Mutational analysis of a nanobody designed against a pyridoxamine 5'-phosphate oxidase domain protein

The target was the pyridoxamine 5'-phosphate oxidase N-terminal domain-containing protein from Candidatus Wolfebacteria.

Target sequence: MNLTEKQKELLNRRKVVALATASKDADPQVTFVEINLVEDDDLVFTDNQMTTARNNILENGKVVLMAFEQDYGYCLKLFGTAQYHTGGERFEYVKHLADNEGFSPRAAVVITIEHVIEFS

Starting nanobody, numbered sequentially rather than by an antibody scheme: QVQLVESGGGLVQAGGSLRLSCAASGSTFSSLNFGWYRQAPGKERELVAAIKRVNGITYYADSVKGRFTISRDNAKNTVYLQMNSLKPEDTAVYYCAARESLYEYDYWGQGTQVTVSS

Modelled complex:
């Protein structure tokens, strides 16, 4: 599913977003992540030190991301499937980001967008 | 647009401590990732410690792990580098750096000299 230009514009501006994951037993987890790349139908962020969210993603890939304007006048919920990449093009991308200098990225997490709910 | 001003450098005996401060102005402090770099004479600049805006994730160079601590105080718009158990090889100019964009801009302070005598 392709993101609209308006949706991509928000995500590029509001890069720190909430990530919701769950275990197979439906134990929920929410954390903040920083989006490193916004493409037409996927998002990429780095796993440097995730714990429960990493375990949930490895166990099952179901995720929700939430982004919004500071005044709550425009909000996105992005439903998708996360894939955990420890090598390949997406991993090389995050590994070489200037913002990751010194850090030891364990993976690039790639979210394929399946469904979007927006409110404005 | 971001201005960084370092302070807290000076001359200290080996085994001593210093706390460096980096005051940031000109942008929203909470939107910045920060790093401390150092450069000794004749050497390339090296990253010493870094702190991300997300979840306070930190990095330390192996040469300073357990001795240096980076922290941020959003209320004071300030990043700190607490340097304990200082060694002569820690002698360098220390620079604060901030990143607002993942790729395109770095902001740098003027540097503050740290000299550790034996």
């Amino acid at each position: 599913m392709n993101l609209t230009e308006k949706q991509k514009e928000l995500l590029n501006r509001r890069k720190v977003v909430a990530l919701a994951t769950a275990s197979k037993d439906a134990d929920p987890q929410v954390t903040f992540v920083e989006i490193n790349l916004v493409e037409d139908d996927d998002l990429v962020f780095t796993d440097n030190q995730m714990t429960t969210a990493r375990n949930n993603i490895l166990e099952n890939g179901k995720v929700v991301l939430m982004a919004f304007e500071q005044d709550y006048g425009y909000c996105l919920k992005l439903f998708g499937t996360a894939q955990y990449h420890t090598g390949g093009e997406r991993f090389e991308y995050v590994k070489h980001l200037a913002d990751n200098e010194g850090f030891s990225p364990r993976a690039a997490v790639v979210i394929t967008i399946e469904h979007v709910i927006e409110f404005s | 647009q971001v201005q960084l001003v370092e302070s807290g450098g000076g001359l200290v005996q080996a085994g001593g401590s210093l706390r460096l401060s980096c005051a940031a102005s000109g942008s929203t402090f909470s939107s910045l990732n920060f790093g401390w770099y150092r450069q000794a004479p004749g050497k390339e600049r090296e990253l010493v410690a870094a702190i991300k805006r997300v979840n306070g994730i930190t990095y330390y160079a192996d040469s300073v792990k357990g001795r240096f601590t980076i922290s941020r105080d959003n209320a004071k718009n300030t990043v700190y580098l607490q340097m304990n158990s200082l060694k002569p090889e820690d002698t360098a100019v220390y620079y604060c750096a901030a990143r607002e964009s993942l790729y395109e801009y770095d902001y740098w302070g003027q540097g503050t000299q740290v000299t550790v005598s034996s």

Nothing was measured in the laboratory; all structures and effects on binding were predicted by a model.

Design 1 introduced A50L and R53G into the binder's CDR2, where A50 lay against target F103 and R53 touched target V16 and formed a salt bridge with target E34. Predicted affinity decreased sharply, and the starting sequence remained the current lead. The complex could not be modelled reliably. Crowding by leucine and removal of the salt bridge were both plausible causes.

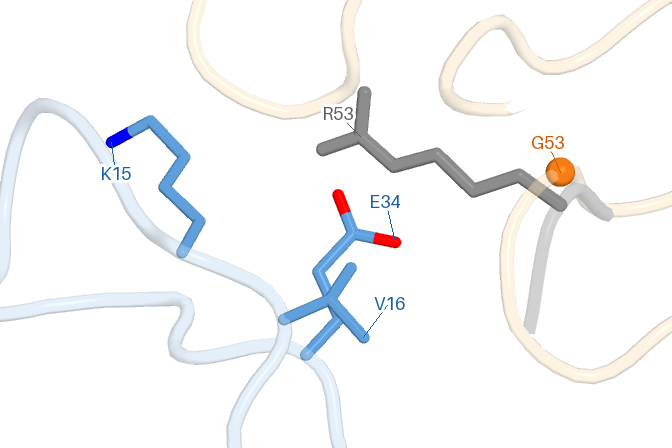
R53G overlaid on the earlier pose, with the old side chain gray, the new residue orange and target K15, V16 and E34 blue. These views use one predicted model apiece and draw its polar contacts as dashes; the discussion ignores those that don't recur across predictions.

Design 2 made I57L and Y59T in CDR2. I57 had contacted target Q49 and F103, and Y59 target G102 and F103. Predicted affinity increased, and both mutations were carried forward. The old contacts persisted, while L57 also reached target N48 and T59 hydrogen-bonded to the backbone of target G102. Leucine's shape and threonine's shorter reach may have suited these loops, although their contributions were not separated.

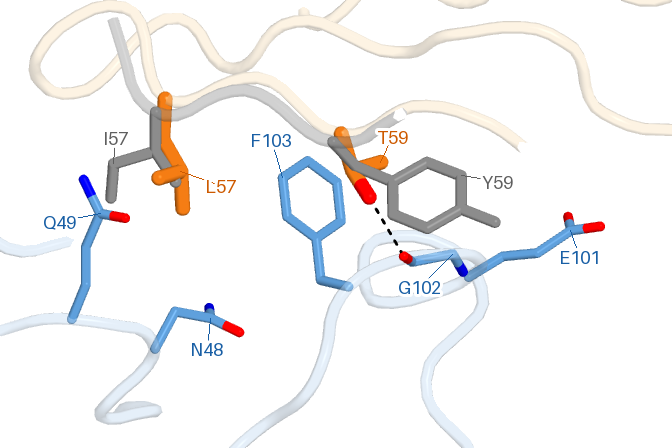
I57L and Y59T with target N48, Q49, G102 and F103.

Design 3 placed E100N and Y103E in CDR3. Binder E100 had grazed target K15, while Y103 lay against target Y93 and L97 and hydrogen-bonded to the former. Predicted affinity was essentially unchanged, so the current lead stayed. Both new residues made only marginal contacts, suggesting that the tyrosine's interactions had contributed little net benefit.

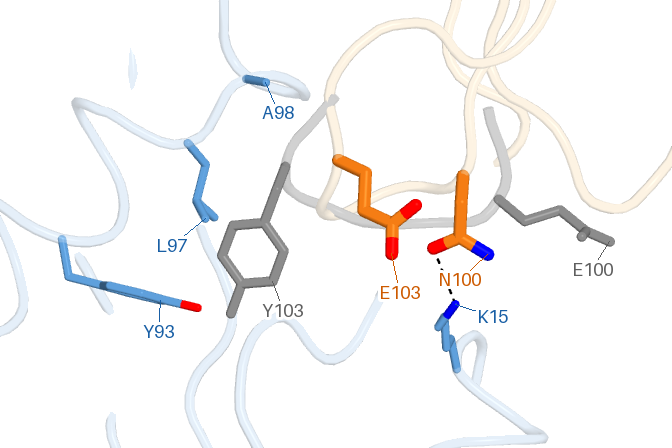
Y103E and E100N with target K15, Y93, L97 and A98.

Design 4 combined S31N in CDR1 with L102G, Y103E and E104T in CDR3. L102 had touched target N36 and formed backbone hydrogen bonds with target A98 and D99, and Y103 had engaged target Y93 and L97. E104 only brushed target A98, and S31 had no stable partner. Predicted affinity increased, making this the current lead. The new residues made marginal contacts at most, and binder K52 lost its salt bridge to target D99. The contacts did not explain the gain, although a less bulky CDR3 may have relieved strain.

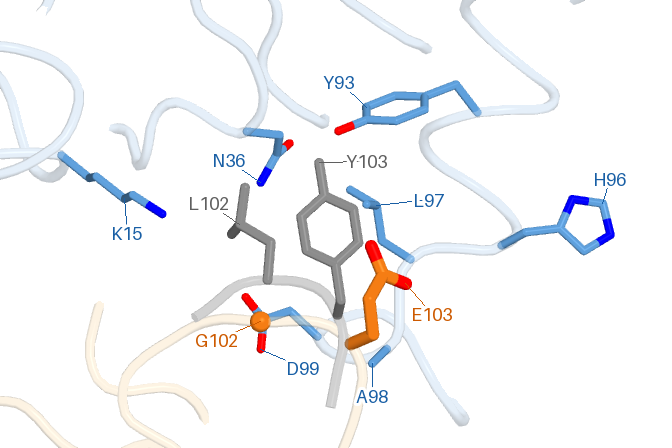
L102G and Y103E with target N36, Y93, L97, A98 and D99.

Design 5 carried R53G and V54F in CDR2, where R53 paired with target E34 and V54 rested on target V16, F32 and V33. Predicted affinity decreased, and neither mutation was kept. F54 retained valine's contacts and added target E34, but G53 had no lasting contact. The larger ring probably failed to compensate for the missing charge pair.

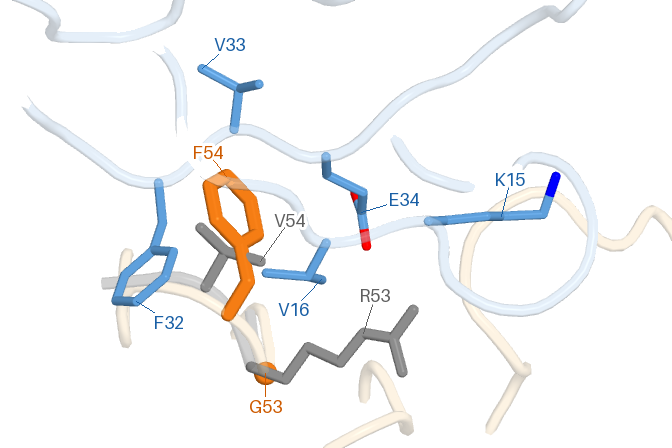
V54F and R53G with target V16, F32, V33 and E34.

Design 6 paired T59W with R99V in CDR3. T59 had contacted target G102 and F103, while R99 had hydrogen-bonded to the backbone of target A98 and formed a salt bridge with target D99. A large decrease in predicted affinity left the current lead in place. W59 preserved threonine's contacts, whereas V99 touched target A98 and D99 without either polar interaction. This pointed to the loss of arginine, although tryptophan's bulk could have contributed.

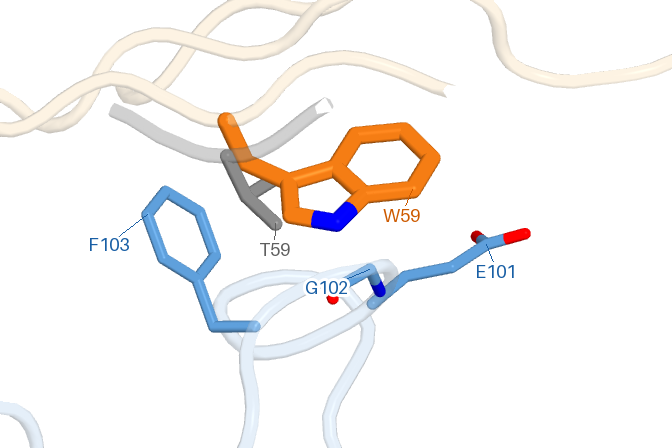
T59W with target E101, G102 and F103.

Design 7 comprised K52L, L57F, E100A and S101N. In CDR2, K52 had hydrogen-bonded to target N100 and the D99 backbone and lain against target F103, while L57 contacted target N48, Q49 and F103. The two CDR3 residues had little contact. Predicted affinity decreased steeply, and the design was discarded. No dependable binding arrangement emerged. Leucine's inability to replace the lysine hydrogen bonds was one possible cause.

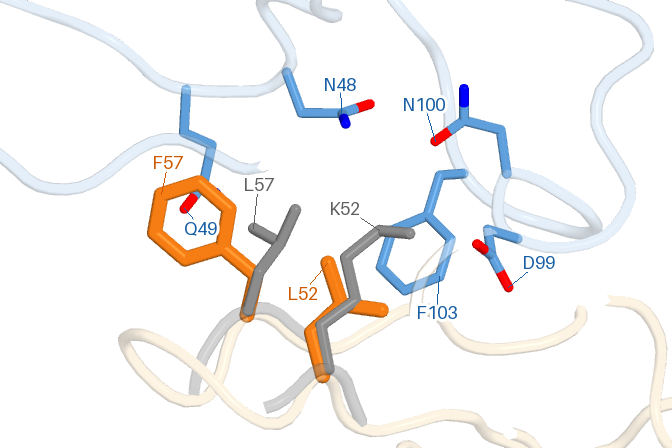
K52L and L57F overlaid on the earlier pose, with target N48, Q49, D99, N100 and F103.

Design 8 made T59L and G102R. T59 had bonded to the backbone of target G102, and the binder's own G102 had skimmed target A98 and D99. Predicted affinity decreased greatly, and both mutations were dropped. L59 kept only the contact with target F103, and R102 lay against target K15. Losing the hydrogen bond and bringing two positive side chains together may both have been costly.

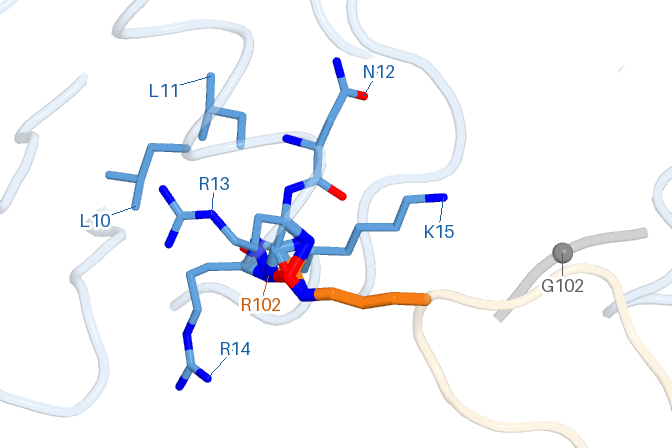
G102R with the earlier binder overlaid on the new pose, beside target residues L10 to K15.

Design 9 altered CDR2 with R53N, V54A, T58I and T59S. R53 had paired with target E34, V54 had covered target V16, F32 and V33, T58 had grazed target F103, and T59 had engaged target G102 and F103. The decrease in predicted affinity was large, and the current lead stood. S59 kept the backbone hydrogen bond and I58 stayed peripheral, but N53 formed no salt bridge and A54 missed target F32 and V33. A looser hold on the target's strands was the likely cost.

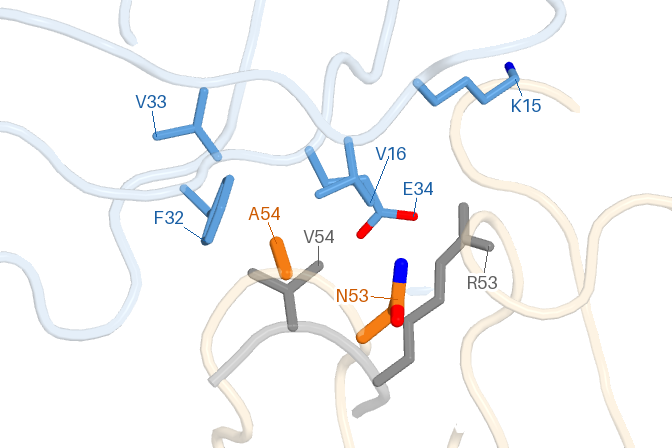
V54A and R53N with target V16, F32, V33 and E34.

Design 10 restored starting residues through L57I, T59Y, G102L and E103Y. L57 and T59 had both lain against target F103, while binder G102 and E103 made only glancing contacts around target A98. Predicted affinity decreased sharply, and the reversions were rejected. CDR3 regained hydrogen bonds to target Y93, A98 and D99, but I57 lost target N48 and Y59 lacked the bond to target G102. The added CDR3 contacts apparently offered no compensation, consistent with designs 2 and 4.

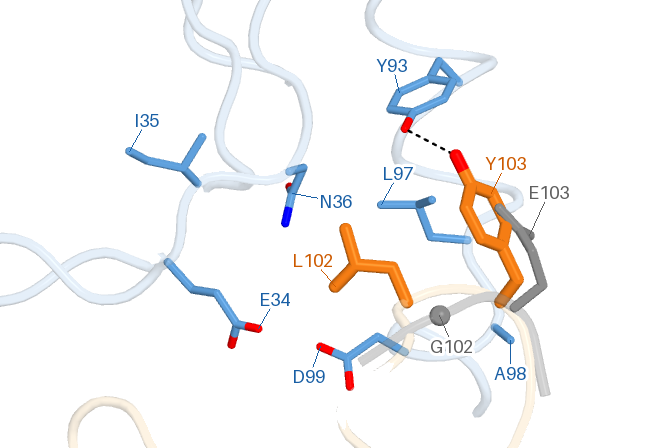
G102L and E103Y with target N36, Y93, L97, A98 and D99.

Design 11 introduced R99Y and E103R. R99 had bonded to target A98 and D99, and E103 had brushed target L97 and A98. With a large decrease in predicted affinity, the pair was set aside. Y99 hydrogen-bonded to the backbone of target D99 instead of A98, R103 remained marginal, and binder K52 lost its bond to target N100. The ring may have disturbed the polar network along this loop, and reversing the charge at binder position 103 could also have mattered.

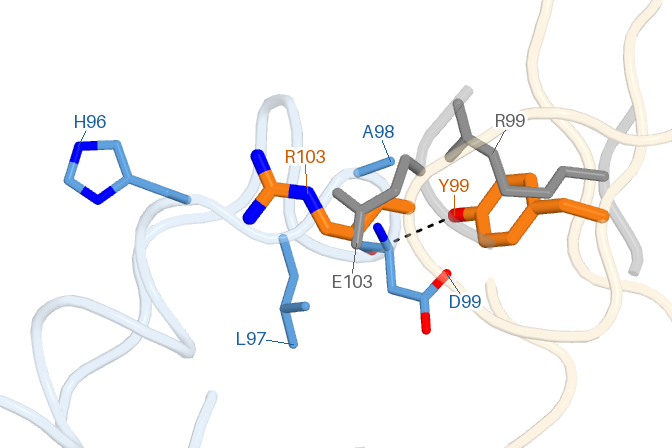
R99Y and E103R with target H96, L97, A98 and D99.

Design 12 combined A50K, R53Y, N55G and E100D. A50 had touched target F103, R53 had paired with target E34, N55 had skimmed target T31 and F32, and E100 had no regular partner. Predicted affinity decreased, and the current lead was retained. K50 hydrogen-bonded to the target backbone at A98, D99 and E101, and D100 formed a salt bridge with target K15. However, Y53 touched only target V16, G55 was disengaged, and framework Y37 lost its hold on target E101. These losses seemed to outweigh the new bonds.

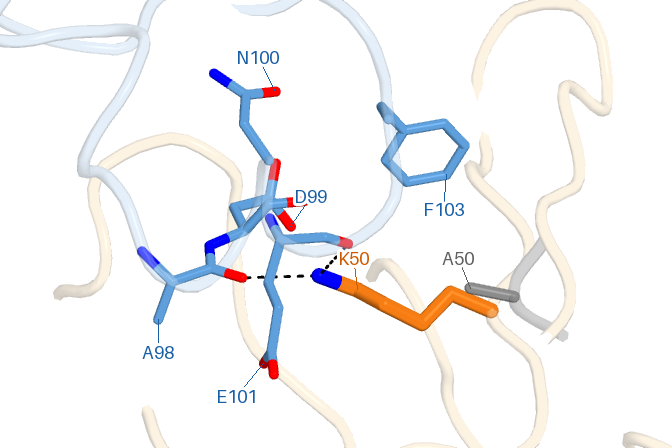
A50K with target A98, D99, N100, E101 and F103.

Design 13 carried N31L, L57I, T59Y and E100Y. N31 and E100 had no stable contacts, whereas L57 reached target N48 and T59 bonded to target G102. Predicted affinity decreased, and none of the mutations was adopted. L31 and Y100 added little contact, both CDR2 interactions disappeared, and framework Y37 and L47 parted from target E101. Reverting positions 57 and 59 was again a likely cause.

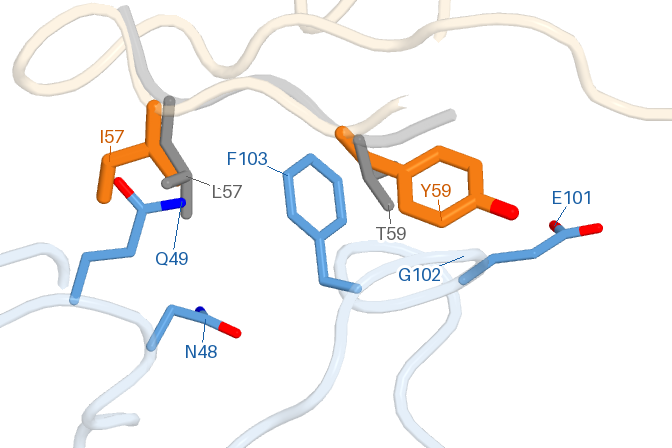
L57I and T59Y with target N48, Q49, G102 and F103.

Design 14 made V54I and E103L. V54 had rested on target V16, F32 and V33, and E103 had lightly touched target L97 and A98. Predicted affinity held about level, and the current lead was kept. I54 exchanged target F32 for E34, and L103 found no consistent partner. The strand surface appeared to tolerate a slightly larger branched side chain. Binder R99 lost its salt bridge without an evident penalty.

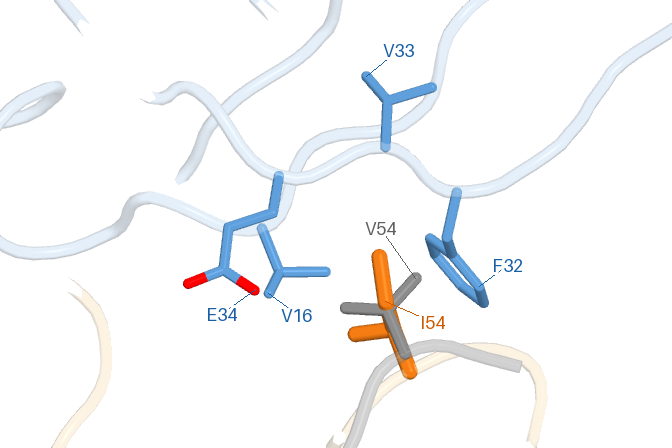
V54I with target V16, F32, V33 and E34.

Design 15 introduced E100N and D106P at CDR3 positions that lacked stable target contacts. Predicted affinity increased, and this design became the current lead. Binder N100 only grazed target D99, P106 had no stable partner, and the R99 salt bridge was lost, so these contacts did not explain the gain. In this model, binder S101 hydrogen-bonded to target K15 and E34, and binder G102 to target D99. Proline may have steadied the loop, or removing negative charges may have eased its approach to acidic target residues.

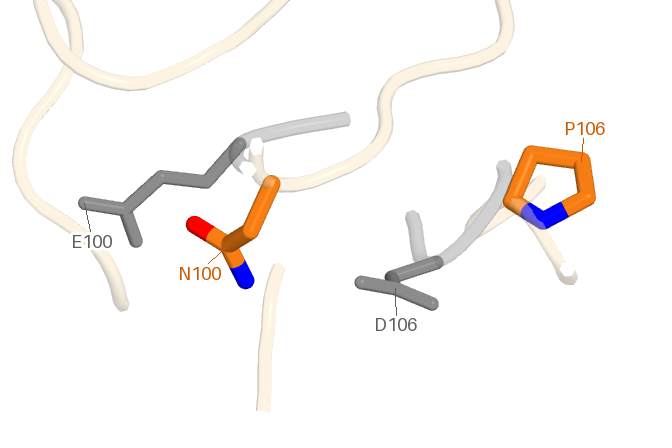
E100N and D106P, with no target residue near enough to be drawn.

Design 16 comprised N55D, R99Y, S101D and G102A. All the old residues had made hydrogen bonds: N55 to the backbone of target F32, R99 to that of target A98, S101 to target K15 and E34, and G102 to target D99. Predicted affinity decreased greatly, and the design was dropped. D101 gained a salt bridge with target K15, and Y99 and A102 still touched the target, but all those hydrogen bonds vanished. One new charge pair probably could not replace them.

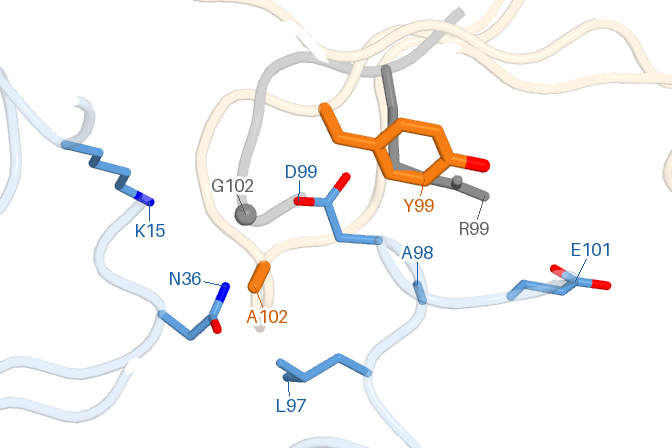
R99Y and G102A with target K15, N36, L97, A98 and D99.

Design 17 paired K52R with V54N. K52 had engaged target D99, N100 and F103, and V54 had contacted target V16, F32 and E34. Predicted affinity decreased steeply, leaving the current lead unchanged. The binder could not be placed with confidence. Arginine may have been too bulky despite retaining the charge, or asparagine too polar for the largely hydrophobic strand patch.

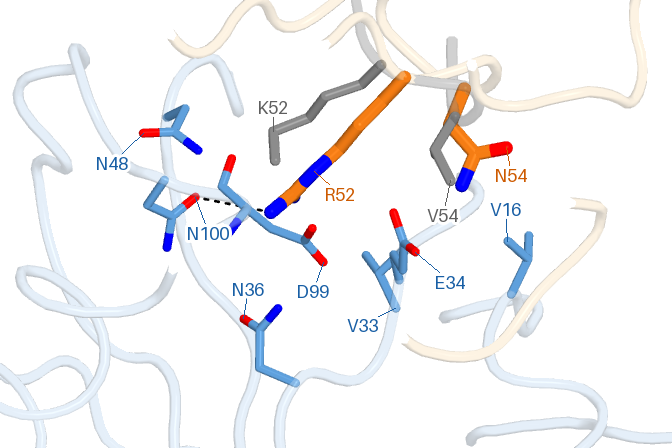
K52R and V54N overlaid on the earlier pose, with target V16, V33, E34, D99 and N100.

Design 15 was the best overall, with a confidently modelled interface and a large increase in predicted affinity over the start. It carried S31N, I57L, Y59T, E100N, L102G, Y103E, E104T and D106P.

Final sequence: QVQLVESGGGLVQAGGSLRLSCAASGSTFSNLNFGWYRQAPGKERELVAAIKRVNGLTTYADSVKGRFTISRDNAKNTVYLQMNSLKPEDTAVYYCAARNSGETYPYWGQGTQVTVSS

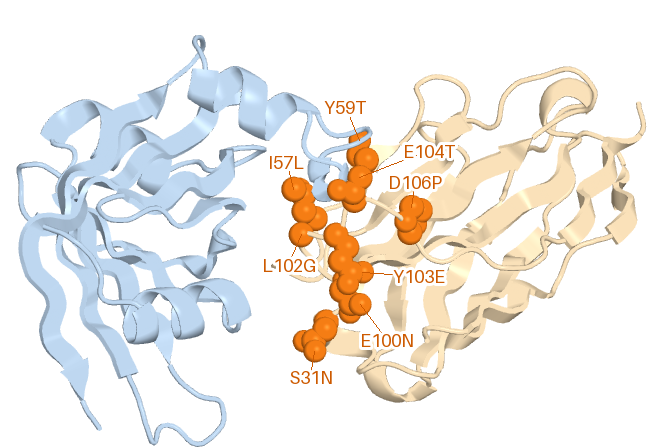
The final complex, with the target pale blue, the binder pale orange and side chains differing from the start as orange spheres.

The predictions favored a binder that held both the target's A98 to F103 segment and its strands around V16, F32 and E34, although mutations always came in groups, so single-position preferences remained inferences. Around target F103, they favored a small alanine at binder position 50, a hydrogen-bonding lysine at 52, leucine at 57 and a short, polar threonine at 59, with framework Y37 and L47 against target E101. On the strands, they favored positive R53 opposite target E34, valine or isoleucine at 54, and neutral N55 bonding to the backbone. In CDR3, they favored R99, apparently more for its bond to the target A98 backbone than for its salt bridge, together with small S101 and G102 and the N100 and P106 pair. Binder position 103 needed no aromatic ring. The predictions argued against replacing K52, R53 or R99, placing bulky residues at binder positions 59 or 102, and adding contacts at the expense of the established ones.